A lysine, long and positively charged, sits on a loop between strands in a winged helix-turn-helix transcriptional regulator from Methanomassiliicoccus. That protein, or possibly one domain of it, was the target for the nanobody designs described here.

Target sequence: MKDEEATNVLDIDHVFSILRYLECRSGEEVLASELRAVMPNYGRMMLIVGELEGKGLVEIRTETKPRKRYILSLTERGHVVARKLQALDDLIQSWQ

Starting nanobody: EVQLVESGGGLVQAGGSLRLSCVASGIDSGMFDMAWYRQPPGNERDWVATIQFAKISYADSVKGRFTVSRDNAKNTLYLQMNSLEPEDTATYYCWDDDHKIWGQGTLVTVSS

Computed backbone of the complex, before any changes:
């Protein structure tokens, strides 16, 4: 479909907030439902998370017991990207 | 209420192609984990392919001939079937693992 025109991954809605949340929670189990703190619309948020998985930045693990849940984490590349974005944000804020 | 409606089935000669669609309606939480199954006449329902977010898997019998894709904006799952063989004759079903529902099926008949 032509509506998938190239979009920079960094232009994806809430990408920095999502990656930062997951980086801050590194080493912990993060349920997908917890990202409502970042973006209240769960369905739209999970579509964005799926795009990040497709870019190799996020990993989605499915648990089925006691009921179906999605567990989110950063990949190795996702950690690198999250840390670089934080460093850029720190730089910008240092000029304030 | 969530419902799945398959379409695109029909009669095709061996070597031909068809594209199946599965349109979801009534979705309020998203569809992320979807699959295609098929039921040959007189046989059990067999797994064909799964798409879970960005991960796609295929049964060995269809690898290289079938392609799954999804259009999230339209809540539609596709199955592109190329190089069809008579053994592909079956009713094809869409499965939504997030909502645990089946579609009603669309018949594909491949003539030799």
């Amino acid at each position: 479909m032509k509506d998938e025109e190239a979009t920079n991954v960094l232009d994806i809605d809430h990408v920095f907030s999502i990656l930062r949340y997951l980086e801050c929670r590194s080493g912990e189990e993060v349920l997908a439902s917890e990202l409502r703190a970042v973006m209240p619309n769960y369905g739209r948020m999970m579509l964005i998370v799926g795009e990040l998985e497709g870019k190799g930045l996020v990993e989605i693990r499915t648990e089925t017991k006691p009921r179906k849940r999605y567990i989110l984490s950063l990949t190795e590349r996702g950690h690198v990207v999250a840390r670089k974005l934080q460093a850029l944000d720190d730089l910008i804020q240092s000029w304030q | 209420e969530v419902q799945l409606v398959e379409s695109g089935g029909g009669l095709v000669q061996a070597g031909g192609s068809l594209r199946l669609s599965c349109v979801a309606s009534g979705i309020d939480s998203g569809m992320f984990d979807m699959a295609w199954y098929r039921q040959p006449p007189g046989n059990e329902r067999d797994w064909v392919a799964t798409i879970q977010f960005a991960k796609i898997s295929y049964a060995d019998s269809v690898k290289g001939r079938f392609t799954v894709s999804r259009d999230n904006a339209k809540n539609t799952l596709y199955l592109q079937m190329n190089s069809l063989e008579p053994e592909d004759t079956a009713t094809y079903y869409c499965w939504d693992d997030d909502h645990k529902i089946w579609g009603q099926g669309t018949l594909v008949t491949v003539s030799s």

All structures and binding outcomes below came from computational prediction, and none was measured. A script chose each round's substitutions and applied them to the parent sequence, the best nanobody so far. Residues are numbered sequentially along each chain, not by an antibody scheme.

Round 1 combined p.Ala54Asn/p.Asp97Tyr, in CDR2 and CDR3, and the pair was expected to reduce affinity. Neither the starting nanobody nor this variant could be placed on the target with confidence, so there were no reliable contacts to explain the difference. The starting design remained the parent sequence.

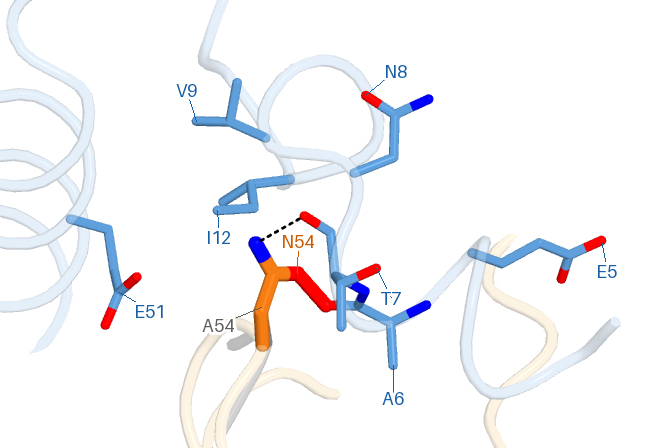
The p.Ala54Asn site near target Glu5 to Val9, Ile12 and Glu51, with the old binder laid onto the new pose; close-ups show old side chains in gray, new ones in orange and target residues in blue. Here and below, any dashes link polar atoms that lie close in one sampled model; the description keeps to bonds found in a majority of the models.

In round 2, p.Ile56Lys in CDR2 was predicted to enhance affinity. The nanobody now settled into a credible position, although its new lysine made no consistent contact with the target. Exchanging a hydrophobic side chain for a charged one may have suited an exposed spot, but the contacts did not reveal the cause. Lys56 was carried forward.

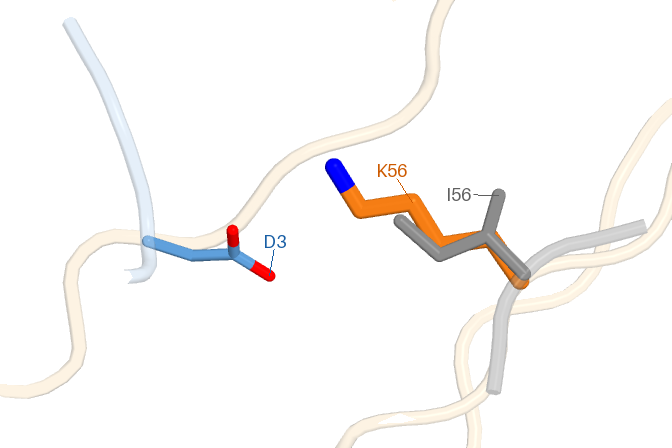
The p.Ile56Lys substitution, drawn with target Asp3.

Round 3 tried p.Asp33Ile in CDR1, with a large expected reduction in affinity. The nanobody's Asp33 had formed a salt bridge with Lys68, the target's loop lysine. Isoleucine has no charge to offer that partner, and the variant lost its well-defined placement, suggesting that the bridge helped anchor the complex. The aspartate stayed.

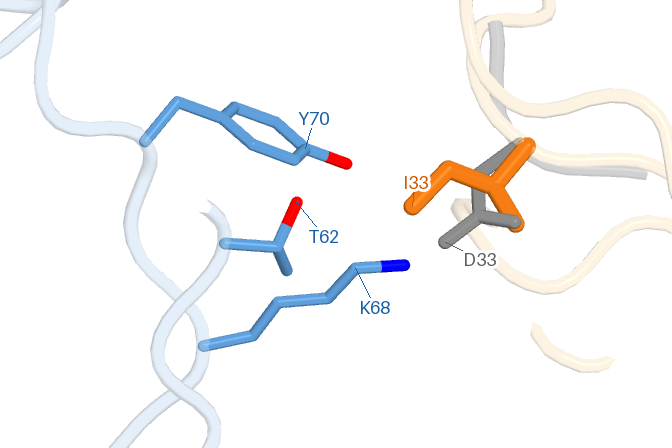
The p.Asp33Ile substitution beside target Thr62, Lys68 and Tyr70.

Predicted affinity was essentially unchanged by p.Gly30Asn in round 4. This CDR1 glycine had grazed the target's Leu47, and the asparagine grazed target Gly43 on the same helix. One marginal contact had replaced another, and the substitution was not kept.

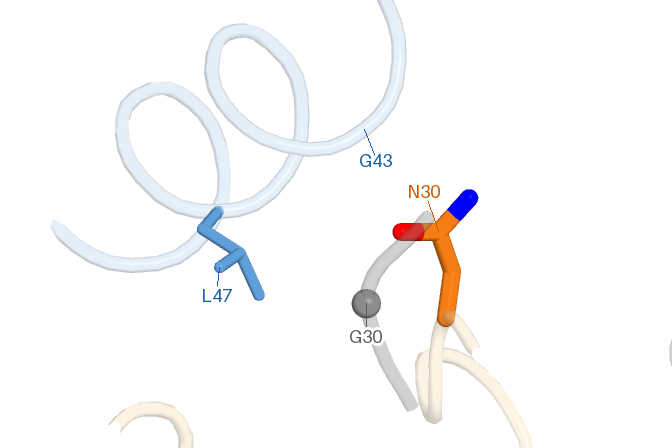
The p.Gly30Asn substitution near target Gly43 and Leu47.

Round 5 introduced p.Gln52Arg in CDR2, which was expected to enhance affinity. The glutamine had hydrogen-bonded to target Thr62, whereas the arginine only brushed Thr62 and target Glu53. The nanobody's Lys55 also lost a hydrogen bond to the backbone of target Ile60. A positive charge near Glu53 may have been favorable, but the direct contacts did not account for the gain. Arg52 joined the parent sequence.

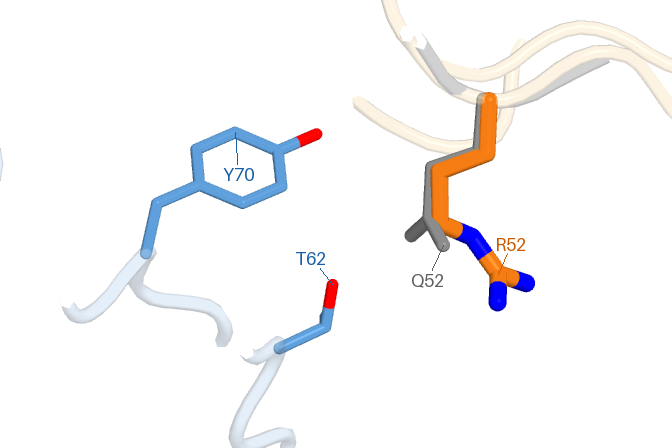
The p.Gln52Arg substitution with target Thr62 and Tyr70.

For round 6, p.Asp98Thr in CDR3, the prediction was reduced affinity. The aspartate had made a salt bridge with target Lys68 while hydrogen-bonding to and resting against target Tyr70. The neutral threonine held none of these contacts.

Elsewhere, the nanobody's Phe32 left target Leu47 and met Tyr70, its Asp33 gained a hydrogen bond to Tyr70, and its Arg52 settled against target Thr62. These adjustments apparently could not make up for the missing carboxylate, and Asp98 was retained.

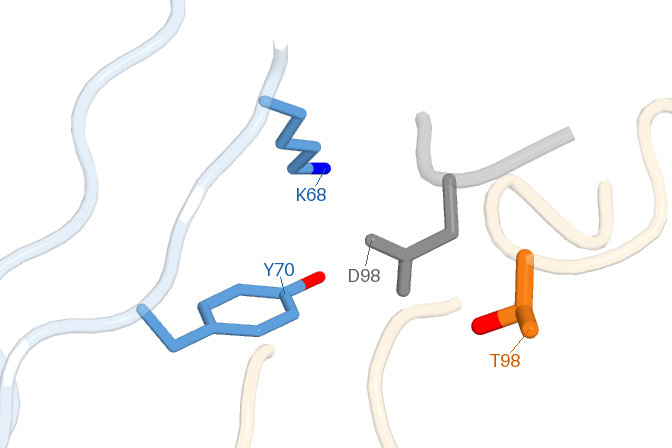
The p.Asp98Thr substitution beside target Lys68 and Tyr70.

Round 7 tested p.Asp97Glu, one position earlier in CDR3, and it was expected to reduce affinity sharply. The nanobody's Asp97 had also been salt-bridged to target Lys68. Glutamate preserves the charge and adds just one methylene group, yet the variant could no longer be positioned reliably. This position seemed to need the right reach as well as the right charge, so Asp97 stayed.

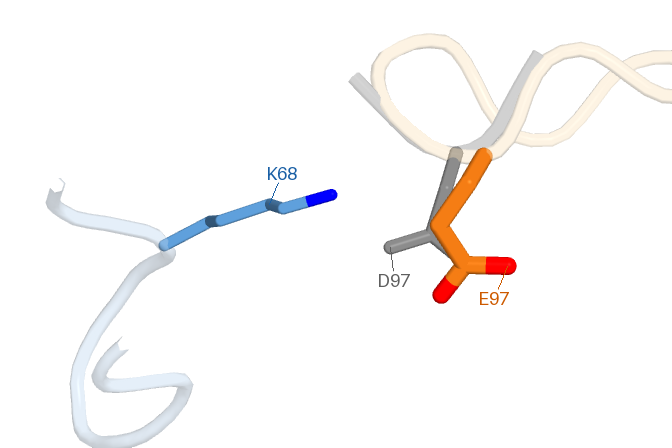
The p.Asp97Glu substitution with target Lys68.

Round 8 made the same exchange in CDR1, p.Asp33Glu, and here it was expected to enhance affinity. The salt bridge to target Lys68 survived. Meanwhile, the nanobody's Phe32 gained packing against target Tyr42 and Tyr70, and its Arg52 formed a salt bridge with target Glu53, although its Ala54 stopped packing on that glutamate.

The longer acid may have held the lysine while letting neighboring residues seat more comfortably. Glu33 was adopted, a reminder that aspartate and glutamate need not be interchangeable even when they face the same partner.

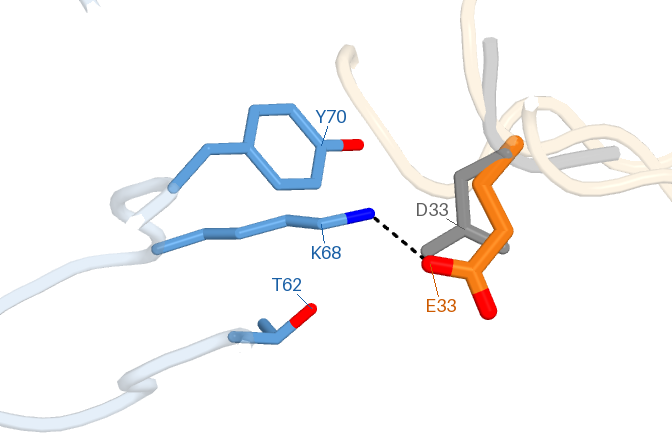
The p.Asp33Glu substitution among target Thr62, Lys68 and Tyr70.

Reduced affinity was predicted for p.Phe53Val/p.Ala54Thr, the CDR2 pair in round 9. The nanobody's Phe53 had lain between a helix and the strands of the target, against Met46, Gly50, Ile60 and Tyr70. Valine reached only the helix, at Leu47, Gly50 and Glu51. The nanobody's Ala54 had made a backbone hydrogen bond to target Glu53, while threonine merely skimmed target Gly50, Glu51 and Gly54.

The whole nanobody shifted. Its Glu33 gained a hydrogen bond to target Tyr70, but its Phe32 lost target Tyr42 and its Arg52 lost a hydrogen bond to the backbone of target Ile60. Either substitution could have been responsible, and neither was kept.

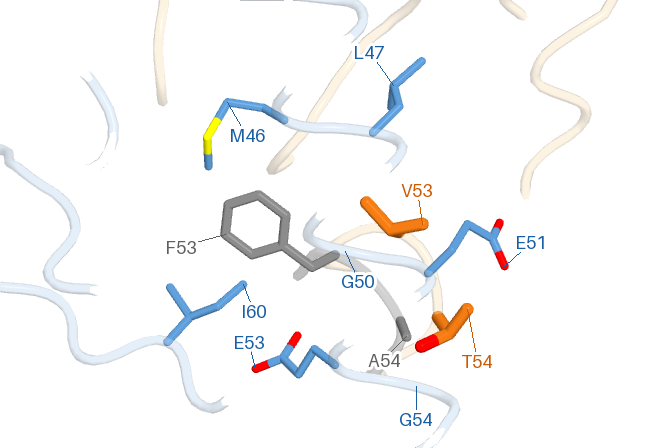
The p.Phe53Val/p.Ala54Thr pair with target Met46, Leu47, Gly50, Glu51, Glu53, Gly54 and Ile60.

Round 10, p.Met31Leu in CDR1, left expected affinity about where it was. Neither hydrophobic side chain engaged the target consistently, which fit the neutral result. The parent sequence kept its methionine.

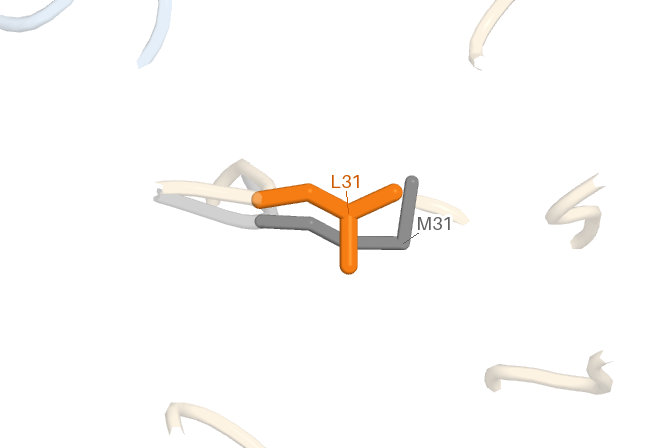
The p.Met31Leu substitution, with no target residue close enough to draw.

In round 11, p.His99Arg in CDR3 likewise made little difference to predicted affinity. Although it sat beside the nanobody's two Lys68-binding aspartates, neither histidine nor arginine found a lasting partner on the target. His99 remained.

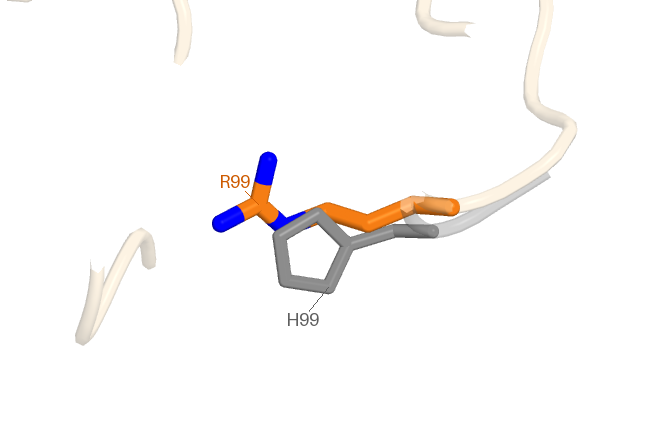
The p.His99Arg substitution, with no target residue within drawing range.

Round 12 paired CDR1 and CDR2 changes, p.Ser29Asn/p.Phe53Ile, which together were expected to reduce affinity greatly. The serine had made no stable contact, and the asparagine only glanced off target Tyr42. Isoleucine kept the phenylalanine's packing on target Met46, Ile60 and Tyr70 but lost Gly50. The nanobody's Ala54 leaned onto that glycine and gave up its backbone hydrogen bond to target Glu53.

A branched side chain may fill this space less well than a flat ring, though the two substitutions were not tested separately. Both were discarded.

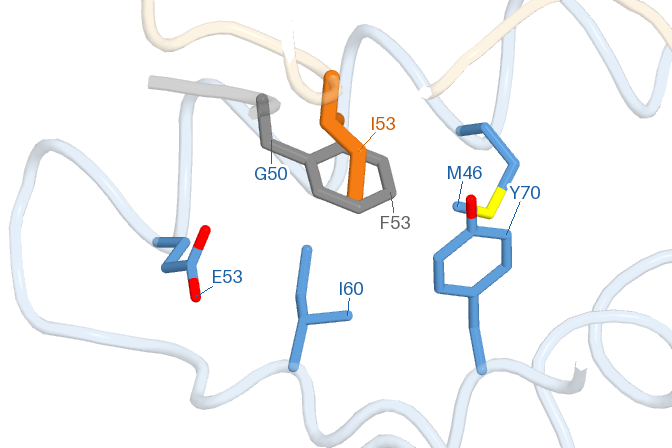
The p.Phe53Ile substitution among target Met46, Gly50, Glu53, Ile60 and Tyr70.

In round 13, p.Asp28Glu/p.Ala54Ser was expected to enhance affinity. Position 28, in CDR1, had no persistent target contact with either acid. In CDR2, serine kept the alanine's backbone hydrogen bond to target Glu53, added further hydrogen bonding and packing with that residue, and hydrogen-bonded to the backbone of target Gly54.

A small hydroxyl group plausibly suited this close approach to the helix, but the gain could only be assigned to the pair. Both substitutions entered the parent sequence.

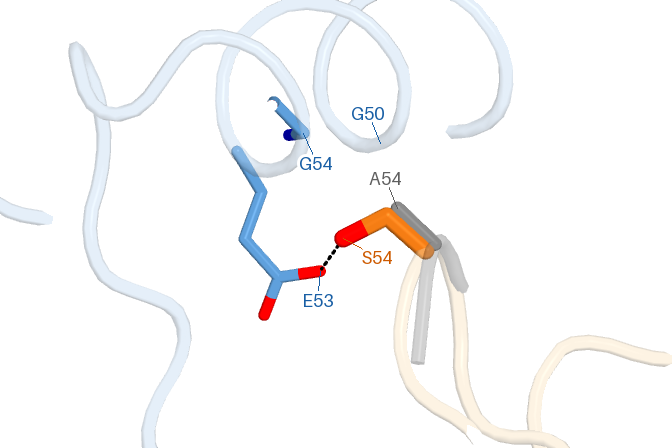
The p.Ala54Ser substitution beside target Gly50, Glu53 and Gly54.

Round 14 brought p.Phe32Arg to CDR1, and predicted affinity fell steeply. The phenylalanine had covered target Tyr42, Gly43, Met46 and Tyr70, while arginine retained only Met46 and Tyr70. A flexible, charged side chain was probably a poor match for this largely nonpolar patch, so Phe32 stayed.

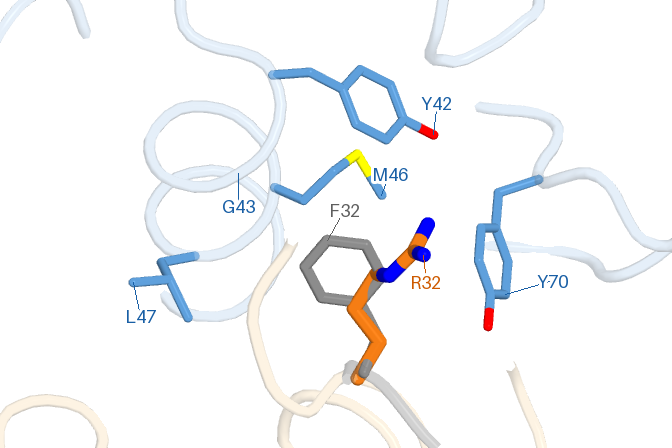
The p.Phe32Arg substitution with target Tyr42, Gly43, Met46, Leu47 and Tyr70.

With p.Glu33Ser in round 15, affinity was expected to be much reduced. The short, neutral serine replaced the salt bridge to target Lys68 with faint contacts to Lys68 and Tyr70. The nanobody's Arg52 also lost its salt bridge with target Glu53, and its Asp98 no longer rested on Tyr70. Polarity alone did not seem enough, and the glutamate was kept.

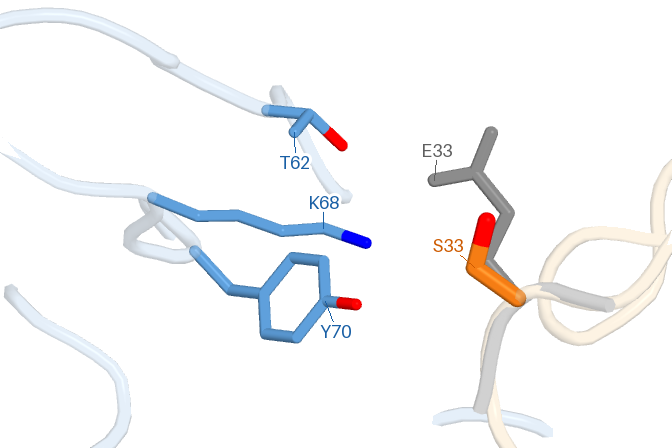
The p.Glu33Ser substitution near target Thr62, Lys68 and Tyr70.

Round 16 tried p.Glu33Met, which was also expected to reduce affinity substantially. Methionine has roughly the reach of glutamate without the charge, and it made only fleeting contact with target Lys68 and Tyr70. The salt bridge was gone, as was the packing of the nanobody's Asp98 on Tyr70. Taken with isoleucine and serine, this pointed to negative charge as the main requirement at position 33. Glu33 again stayed.

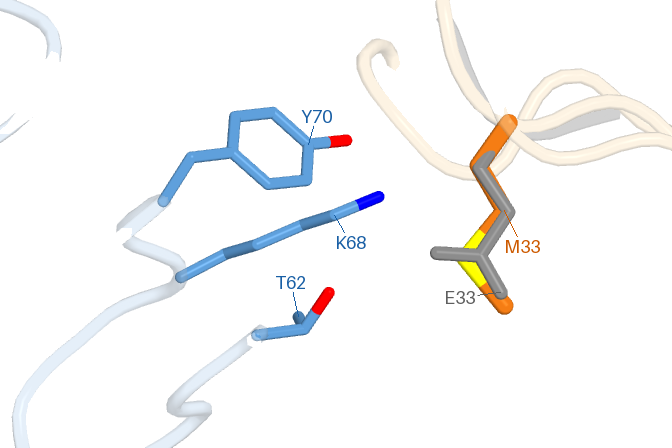
The p.Glu33Met substitution with target Thr62, Lys68 and Tyr70.

A large predicted loss of affinity followed p.Asp97Ala/p.Asp98Thr in round 17. Both CDR3 aspartates had been salt-bridged to target Lys68, and Asp98 had also bonded to and packed against target Tyr70. Without them the nanobody had no dependable placement. The threonine alone had been milder in round 6, hinting that Asp97 mattered too, although the parent sequence had changed since then. Both aspartates were retained.

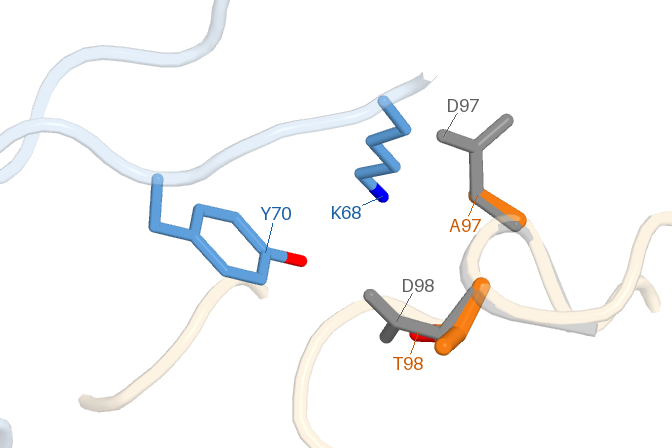
The p.Asp97Ala/p.Asp98Thr pair beside target Lys68 and Tyr70, with the variant laid onto the earlier design's pose.

Round 18 tested p.Ser54His in CDR2, and it was expected to reduce affinity markedly. The serine's contacts with target Glu53 and Gly54 gave way to histidine packing on target Gly50 and Glu51, with a hydrogen bond to Glu51. The nanobody's Lys55 gained a salt bridge with target Glu53, which evidently did not compensate. The ring was probably too bulky for the serine's place against the helix, and Ser54 stayed.

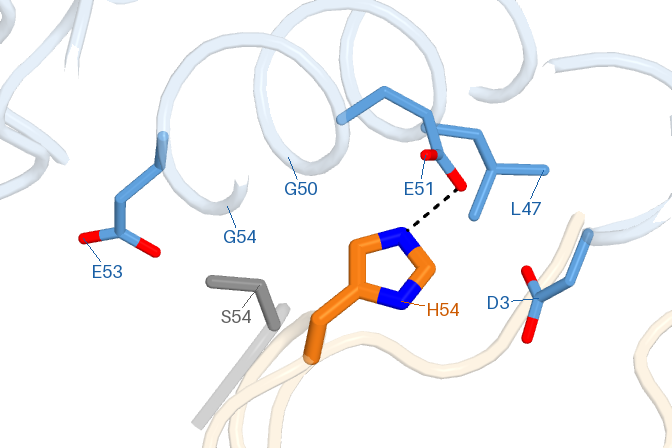
The p.Ser54His substitution with target Asp3, Leu47, Gly50, Glu51, Glu53 and Gly54.

The best design overall was therefore the one from round 13, carrying p.Asp28Glu/p.Asp33Glu/p.Gln52Arg/p.Ala54Ser/p.Ile56Lys. It had a confidently modelled interface and was expected to enhance affinity greatly relative to the starting nanobody.

Final nanobody: EVQLVESGGGLVQAGGSLRLSCVASGIESGMFEMAWYRQPPGNERDWVATIRFSKKSYADSVKGRFTVSRDNAKNTLYLQMNSLEPEDTATYYCWDDDHKIWGQGTLVTVSS

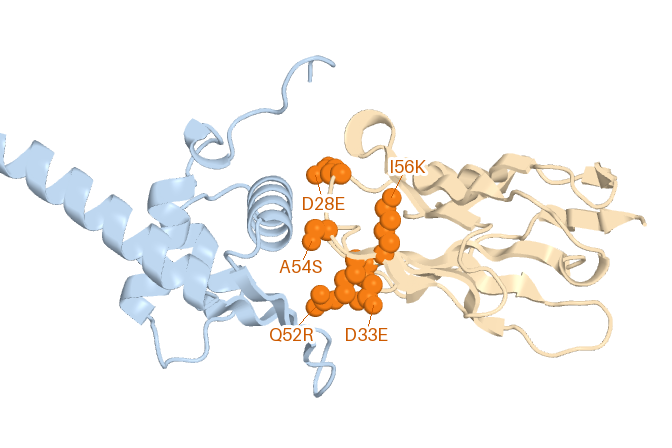
The whole final complex, with the target in pale blue, the nanobody in pale orange and side chains that differ from the start as orange spheres.

The predictions favored, above all, a cluster of acids around the target's Lys68: glutamate at nanobody position 33 and aspartates at 97 and 98, the last also engaging target Tyr70. Beside them, they favored aromatic rings on the target's nonpolar surface, with nanobody Phe32 covering Tyr42, Gly43, Met46 and Tyr70, and nanobody Phe53 spanning Met46, Gly50, Ile60 and Tyr70. The case for Phe53 rested on paired substitutions and was less certain.

Around target Glu53, the preferred arrangement was a long basic side chain next to a small polar one. In the final model, nanobody Arg52 bridged to Glu53 and hydrogen-bonded to target Thr62 and the Ile60 backbone, nanobody Ser54 bonded to target Glu53 and Gly54, and nanobody Lys55 lay against Glu53. Lysine was also preferred at position 56 despite having no clear partner, while the changes tried at 30, 31 and 99 mattered little.

The changes to avoid, according to these predictions, were neutralizing the acids that face Lys68, lengthening Asp97, putting arginine in place of Phe32, adding bulk at position 54 and, more tentatively, trading Phe53 for a smaller branched side chain.